Interviewer: The target is a bacterial cytotoxic translational repressor of a toxin-antitoxin stability system.

Target sequence: MSQGNPPYAVVLTRAAARGLSKLPKKDLERILAKAQGLEDNPRPRGVEKLTDRGERYRIRSGDYRIVYLIDDEERLVEIETIGNRRDVYRE

Starting minibinder: MRLSELSRGNPTLEVKRQFFIAFHRLSPEEQERVGRELLRAAGISEERVEREIALGRKYGLAAVLFIVMSQRPEEEERRLFERALARAREILQ

Predicted complex (target, then binder):
């Protein structure tokens, strides 16, 4: 029994959604597939936990990093930023 | 600080959360109907509406809707999702 809890809601901040709208189609599709996976497992193997304001995490998708927050009580994932590896990891 | 506290002053994000809760309970056919209504209300051409729905079938319709609606002014995005939320709740009755 791998899962007995409801899936997480994955919501995009307006900033993250606007960033996604500007990406090339193949990059957008790859990131959407990755984000879809967070509904079932918000902490996939290889995720990096960050030390900024609570439960912030980072995963990779091609040349991009996805930074998101997790609220286990509300079962919510909020994607905060999506950026090229140079931009995201410098922050 | 908790995620809900970080976003409590963000009414657009809150409406989108409530929309997703209702939207998830709809059948796939009902989801596409609400999705089309939302996209049309935003003035999206019929050609693009069908492209966005098709992308949503593959990668998650709610995420696609979040992306497309973010291209509107934030106040308009909020009103559109409020309308879509009300529509979804009506169907669930």
């Amino acid at each position: 029994m791998s899962q007995g809890n409801p899936p997480y809601a994955v919501v995009l901040t307006r900033a993250a959604a606007r960033g996604l709208s500007k990406l090339p189609k193949k990059d957008l599709e790859r990131i959407l597939a990755k984000a879809q996976g967070l509904e079932d497992n918000p902490r996939p193997r290889g995720v990096e936990k960050l030390t900024d304001r609570g439960e912030r995490y980072r995963i990779r998708s091609g040349d991009y990093r996805i930074v998101y927050l997790i609220d286990d009580e509300e079962r919510l994932v909020e994607i905060e930023t999506i950026g090229n590896r140079r931009d995201v990891y410098r922050e | 600080m908790r995620l809900s506290e970080l976003s409590r002053g963000n009414p657009t994000l809150e409406v989108k959360r409530q929309f997703f809760i209702a939207f998830h309970r709809l059948s796939p056919e009902e989801q596409e109907r609400v999705g089309r209504e939302l996209l049309r209300a935003a003035g999206i051409s019929e050609e693009r509406v069908e492209r966005e729905i098709a992308l949503g079938r593959k990668y998650g319709l709610a995420a696609v809707l979040f992306i497309v609606m973010s291209q509107r002014p934030e106040e308009e995005e909020r009103r559109l999702f409020e309308r879509a939320l009300a529509r979804a709740r009506e169907i669930l009755q």

Designer: Every structure and outcome here is a computed prediction, unconfirmed by experiment.

Interviewer: The first trial swaps in L3Y and K16Y. The binder's Leu3 lies against target Leu69, Asp71, Leu76 and Glu78, and its Lys16 hydrogen-bonds to target Leu12's backbone. How would you characterise the effect?

Designer: Predicted binding suffers. Tyr3 keeps most of those neighbours, but Tyr16 finds no lasting partner, and binder Arg17 loses its salt bridge to target Glu78. Those lost polar links may explain it. The starting design remains the template, our running best.

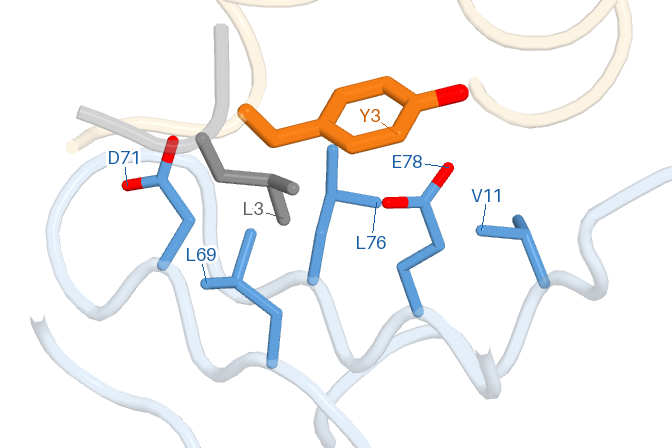
L3Y, with the old side chain gray, the new one orange, and target Val11, Leu69, Asp71, Leu76 and Glu78 blue. Dashes in these pictures mark polar contacts in a single prediction; a bond that most other predictions lack is treated as absent in the text.

Interviewer: Binder Ser70 touches target Ala17 and hydrogen-bonds with Arg14 and Arg18. Would you expect S70D with K16R to loosen the hold?

Designer: Yes, the predicted hold loosens greatly. No reliable bound arrangement emerges, so contacts cannot tell us why.

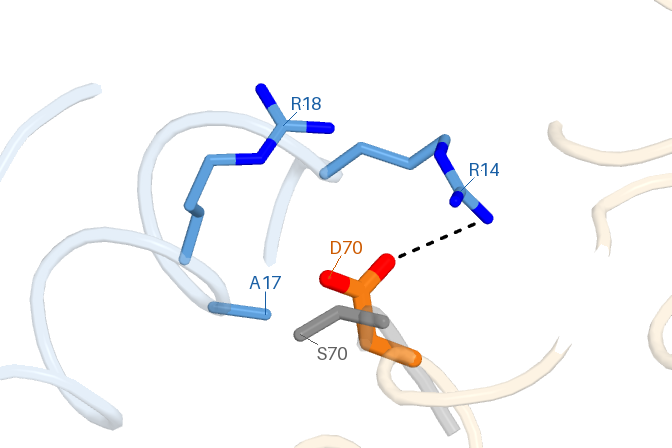
S70D beside target Arg14, Ala17 and Arg18.

Interviewer: Is binding lost with L3R and G60S, where the glycine grazes target Gln36?

Designer: No, it's predicted to be preserved. Arg3 has no settled contact, while Ser60 hydrogen-bonds to target Glu39. Gains and losses may cancel, and the template stays.

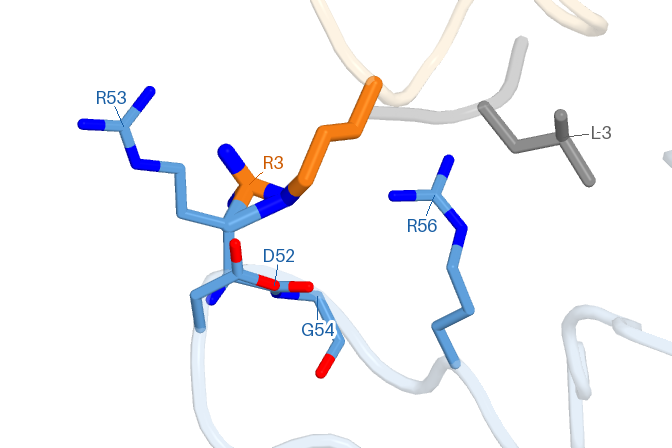
L3R, with the old binder overlaid on the new pose, near target Asp52, Arg53, Gly54 and Arg56.

Interviewer: Binder Arg2 and Glu77 form salt bridges with target Glu73 and Arg14, respectively. Does R2L with E77N sacrifice binding strength?

Designer: Yes, a great deal of predicted strength. Leu2 loses steady contact and Asn77 only brushes Arg14. Removing the charge pairs probably hurts, though this trial cannot apportion the blame.

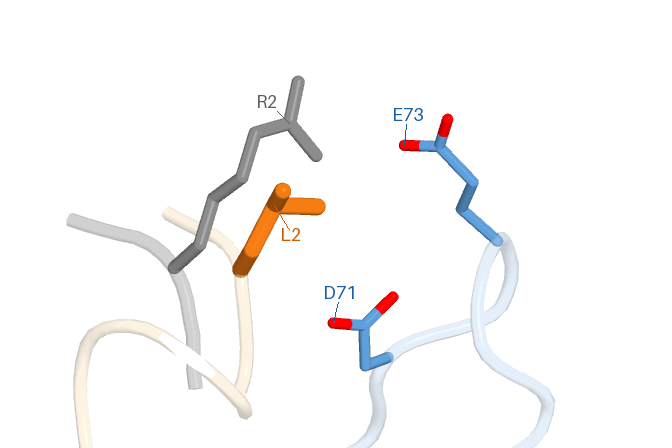
R2L near target Asp71 and Glu73.

Interviewer: Binder Leu55, in helix 3, touches target Glu29. Is the R2H, L55F variant going to bind worse?

Designer: No, better in the prediction, and it becomes the template. His2 gives up the salt bridge, but Phe55 spreads across target Lys25, Leu28, Glu29 and Leu32. The ring plausibly covers that helix more fully, though neither swap is isolated.

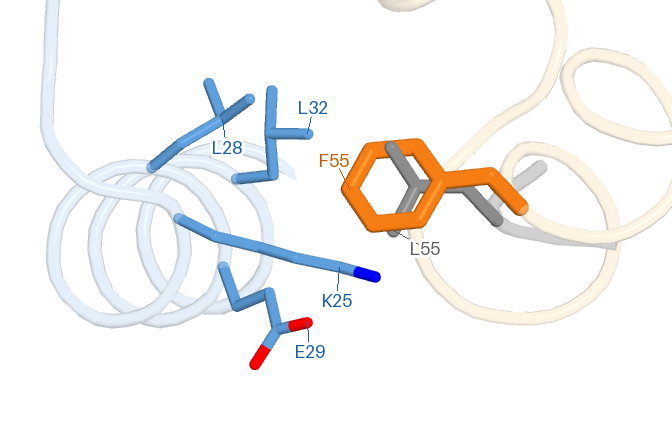
L55F with target Lys25, Leu28, Glu29 and Leu32.

Interviewer: In helix 4, binder Phe66 rests on target Val11 and Leu12, and Ser70 on Ala17. Do F66Y and S70Y make a better binder?

Designer: No, a far worse one is predicted. The tyrosines add hydrogen bonds to the target's Leu12 backbone and Ser21, but binder Phe55 loses target Lys25 and Glu29. Extra bulk may shift the fit.

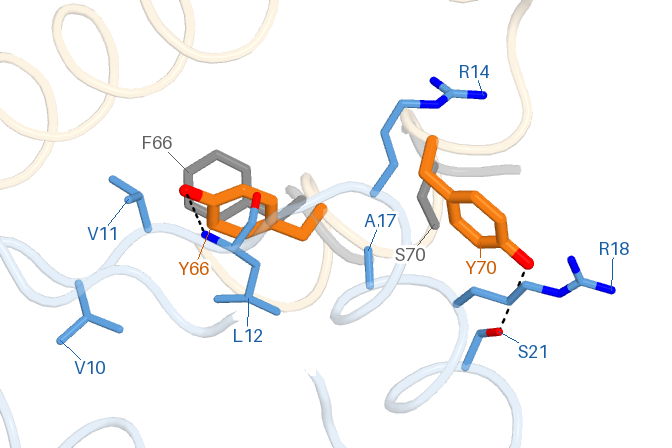
S70Y and F66Y among target Val11, Leu12, Arg14, Ala17, Arg18 and Ser21.

Interviewer: Binder His24 touches target Pro7, and binder Arg72's backbone hydrogen-bonds to target Arg14. What effect do H24I and R72W have?

Designer: Computed binding is essentially unaltered. Ile24 loses contact, while Trp72 keeps the backbone bond, which presumably needs no particular side chain.

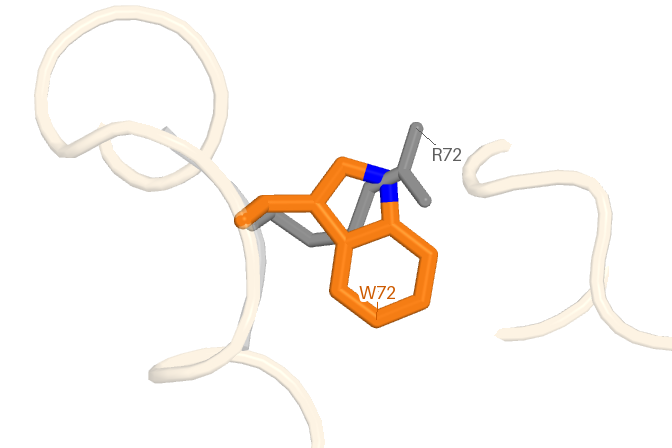
R72W, with no target residue near enough to draw.

Interviewer: Binder Leu3 now meets target Leu69 and Asp71, and binder Glu74 lies against target Arg14. Would L3A with E74L loosen the hold?

Designer: No, the modelled hold is about unchanged. Ala3 just skims Leu69, and Leu74 still meets Arg14, suggesting that contact needs no negative charge.

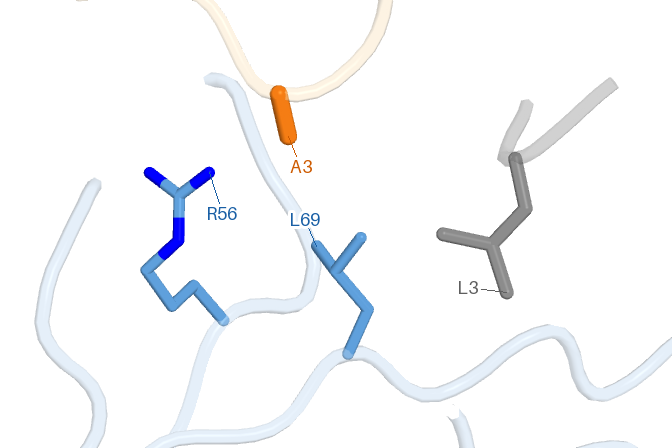
L3A, with the old binder overlaid on the new pose, near target Arg56 and Leu69.

Interviewer: Binder Ile67 nestles among target Leu12, Ala17, Leu20 and Ser21, while binder Gly60 sits near target Gln36. Is binding lost with G60T and I67N?

Designer: Yes, predicted binding declines sharply. Thr60 touches Gln36, and Asn67 hydrogen-bonds to Ser21 and Ala17's backbone but leaves Leu12. A polar amide probably suits this largely greasy patch poorly, though the threonine may contribute.

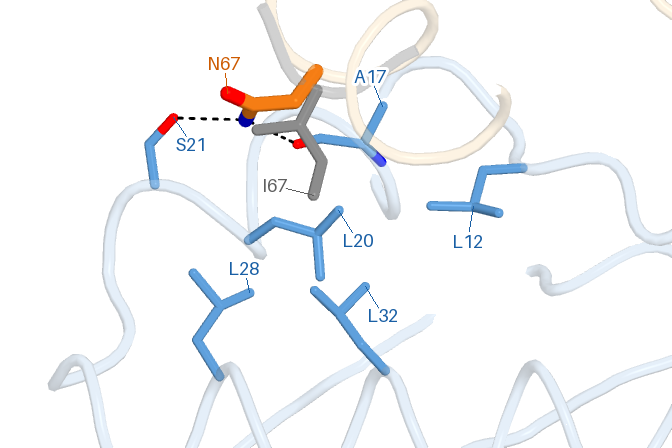
I67N among target Leu12, Ala17, Leu20, Ser21, Leu28 and Leu32.

Interviewer: Binder Ala63 scarcely reaches target Leu12 and Leu32, and binder Glu77 pairs with target Arg14. Do A63W and E77R sacrifice strength?

Designer: Yes, the computed loss is large. Trp63 reaches widely, including target Val10, Leu20 and Ile79, but Arg77 puts positive charge beside Arg14, and binder Leu13 and Phe20 lose contacts. Repulsion, crowding or both could be responsible.

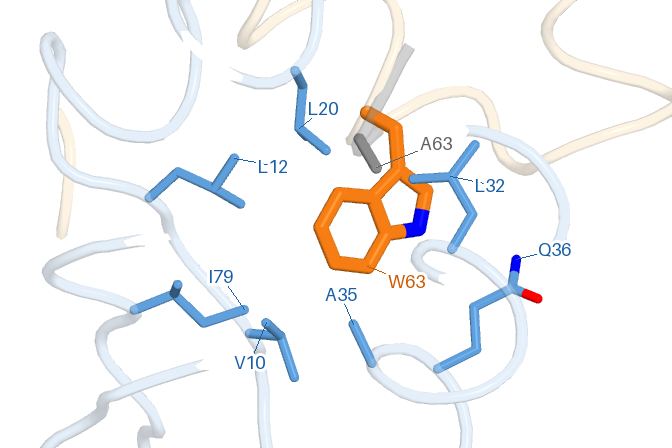
A63W among target Val10, Leu12, Leu20, Leu32, Ala35, Gln36 and Ile79.

Interviewer: Binder Ser70 and Arg72 both hold target Arg14 through their backbones. Will the S70D, R72H variant bind worse?

Designer: Yes, it's expected to. Both backbone bonds to Arg14 survive, and Asp70 even forms salt bridges with target Arg14 and Arg18. Stripping water from a carboxylate may cost more than those bridges repay.

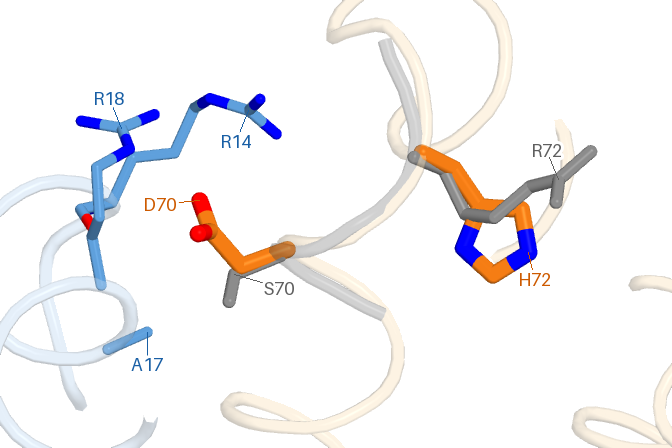
S70D and R72H beside target Arg14, Ala17 and Arg18.

Interviewer: Does F66I alone, replacing the ring against target Val11 and Leu12, make a better binder?

Designer: Yes, by prediction it does, and it joins the template. Ile66 keeps both partners, while target Ala9 trades binder Phe20 for His24. A smaller, branched side chain may let the binder settle differently along that strand.

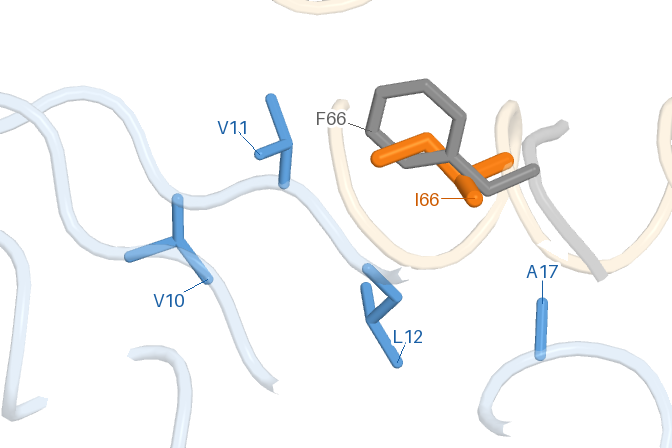
F66I with target Val10, Val11, Leu12 and Ala17.

Interviewer: Binder His2 has no stable partner, and Phe20, in helix 1, now touches target Val11. Characterise the effect of H2R with F20A.

Designer: Predicted binding improves, and both swaps enter the template. The restored Arg2 touches target Glu73 and bridges to target Glu74. Ala20 keeps Val11, binder Ile21 reaches target Leu76, and binder His24 bonds to target Pro6's backbone. Losing the ring may let helix 1 sit closer, but the salt bridge could matter too.

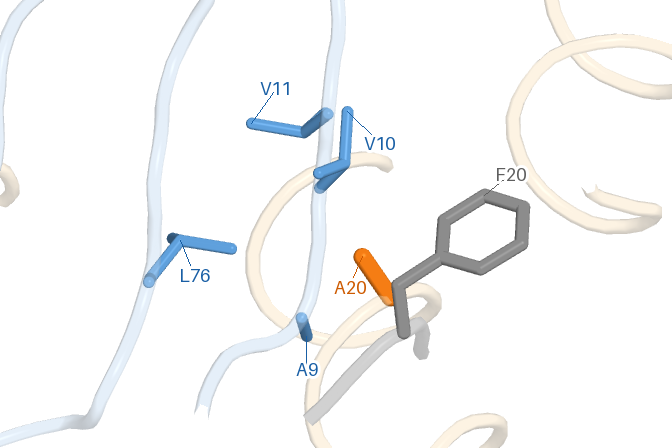
F20A with target Ala9, Val10, Val11 and Leu76.

Interviewer: Binder Phe55 covers target Leu28, Glu29 and Leu32, and Ile66 covers Val11 and Leu12. Would you expect F55Y with I66F to loosen the hold?

Designer: No, the predicted hold is much the same. Phe66 keeps those partners. Tyr55 leaves the leucines but, like binder Tyr59, hydrogen-bonds to Glu29, perhaps compensating. The template stays.

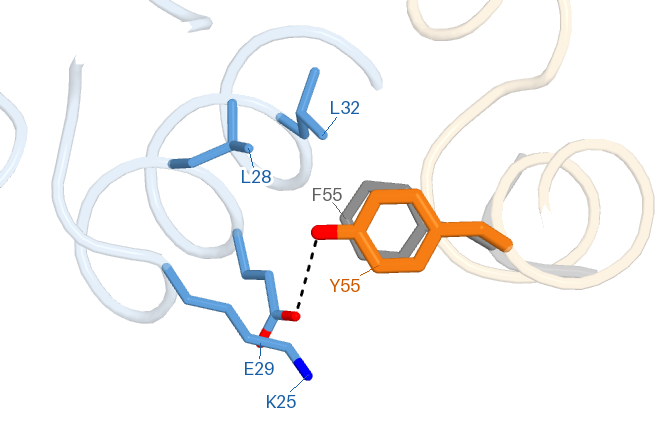
F55Y with target Lys25, Leu28, Glu29 and Leu32.

Interviewer: Binder Gln31 grazes target Asn5, and binder Glu74 rests on target Arg14. Is binding lost with Q31R and E74R?

Designer: No, modelled binding is preserved. Arg31 hydrogen-bonds to Asn5, and Arg74 stays against Arg14 despite their like charges. The new bond may offset some repulsion.

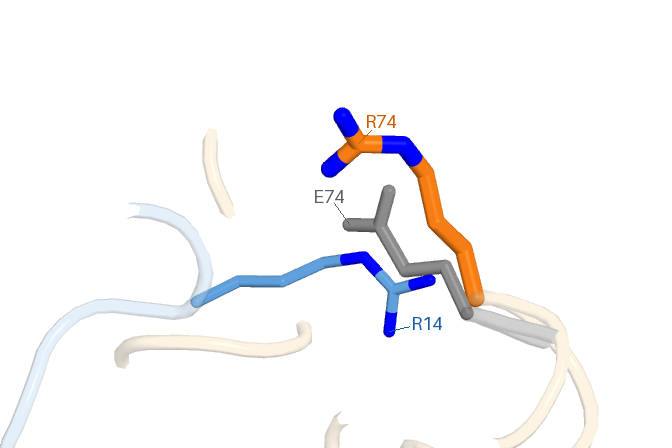
E74R beside target Arg14.

Interviewer: Binder His24 now hydrogen-bonds with target Asn5, Pro6 and Tyr8 and touches Ala9. Does H24K sacrifice strength?

Designer: No, predicted strength holds. Lys24 lies along target Pro7 and Ala9 and forms a salt bridge with Glu39, apparently an even trade.

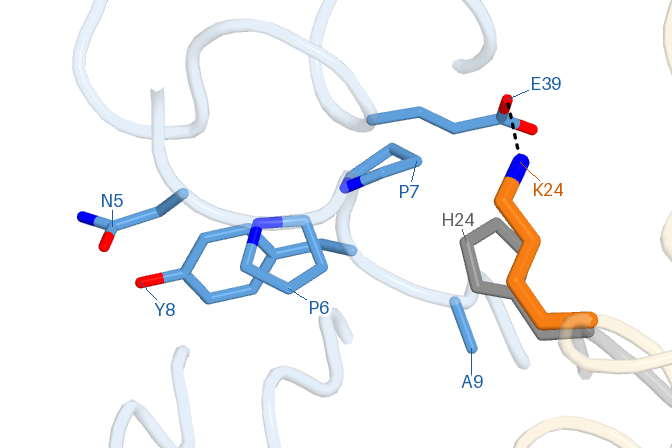
H24K with target Asn5, Pro6, Pro7, Tyr8, Ala9 and Glu39.

Interviewer: Binder Lys16 touches target Val11 and bonds to Leu12's backbone, while Phe55 still covers its helical patch. Is the K16M, F55Y variant going to bind worse?

Designer: No, about equally in the prediction. Met16 only brushes Val11, while binder Tyr55 and Tyr59 again hydrogen-bond to target Glu29, possibly balancing the loss.

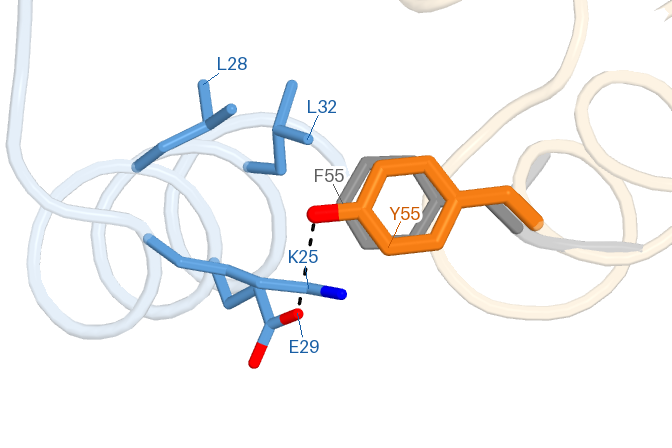
F55Y beside target Lys25, Leu28, Glu29 and Leu32.

Interviewer: Which variant ranks highest overall?

Designer: The template carrying F20A, L55F and F66I, with Arg2 restored. It is predicted to bind far better than the start, with a confidently modelled interface.

Final sequence: MRLSELSRGNPTLEVKRQFAIAFHRLSPEEQERVGRELLRAAGISEERVEREIAFGRKYGLAAVLIIVMSQRPEEEERRLFERALARAREILQ

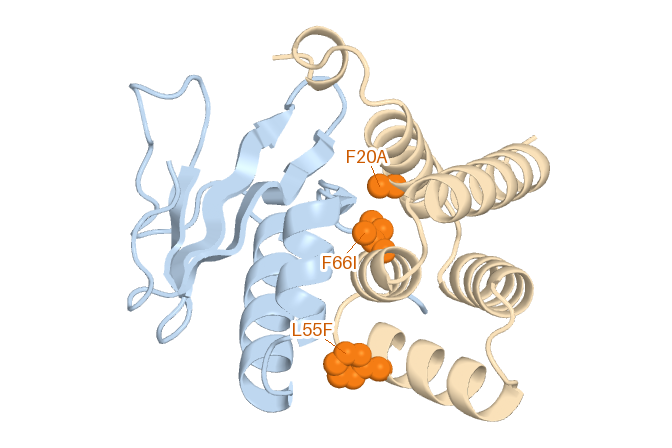
The final complex, with the target pale blue, the binder pale orange, and side chains differing from the start as orange spheres.

Interviewer: What does this target want from a binder?

Designer: The predictions favour nonpolar side chains sized to their sites. On the binder, that means an aromatic at 55 against the target's Glu29 helix, isoleucine at 66 and alanine at 20 along its Val11 strand, and isoleucine at 67 against its Ala17 and Leu20.

Around these, they favour a small, neutral Ser70 and an acidic Glu77 facing target Arg14, with binder Arg2 and Arg17 meeting target Glu74 and Glu78. Binder positions 24, 72 and 74 appear more forgiving.

They disfavour tyrosine or aspartate at 70, a polar residue at 67, losing the acid at 77, tryptophan at 63, and tyrosines at 3 and 16, though all that evidence comes from paired swaps. Added contacts often fail to improve predicted binding when the existing fit is disturbed.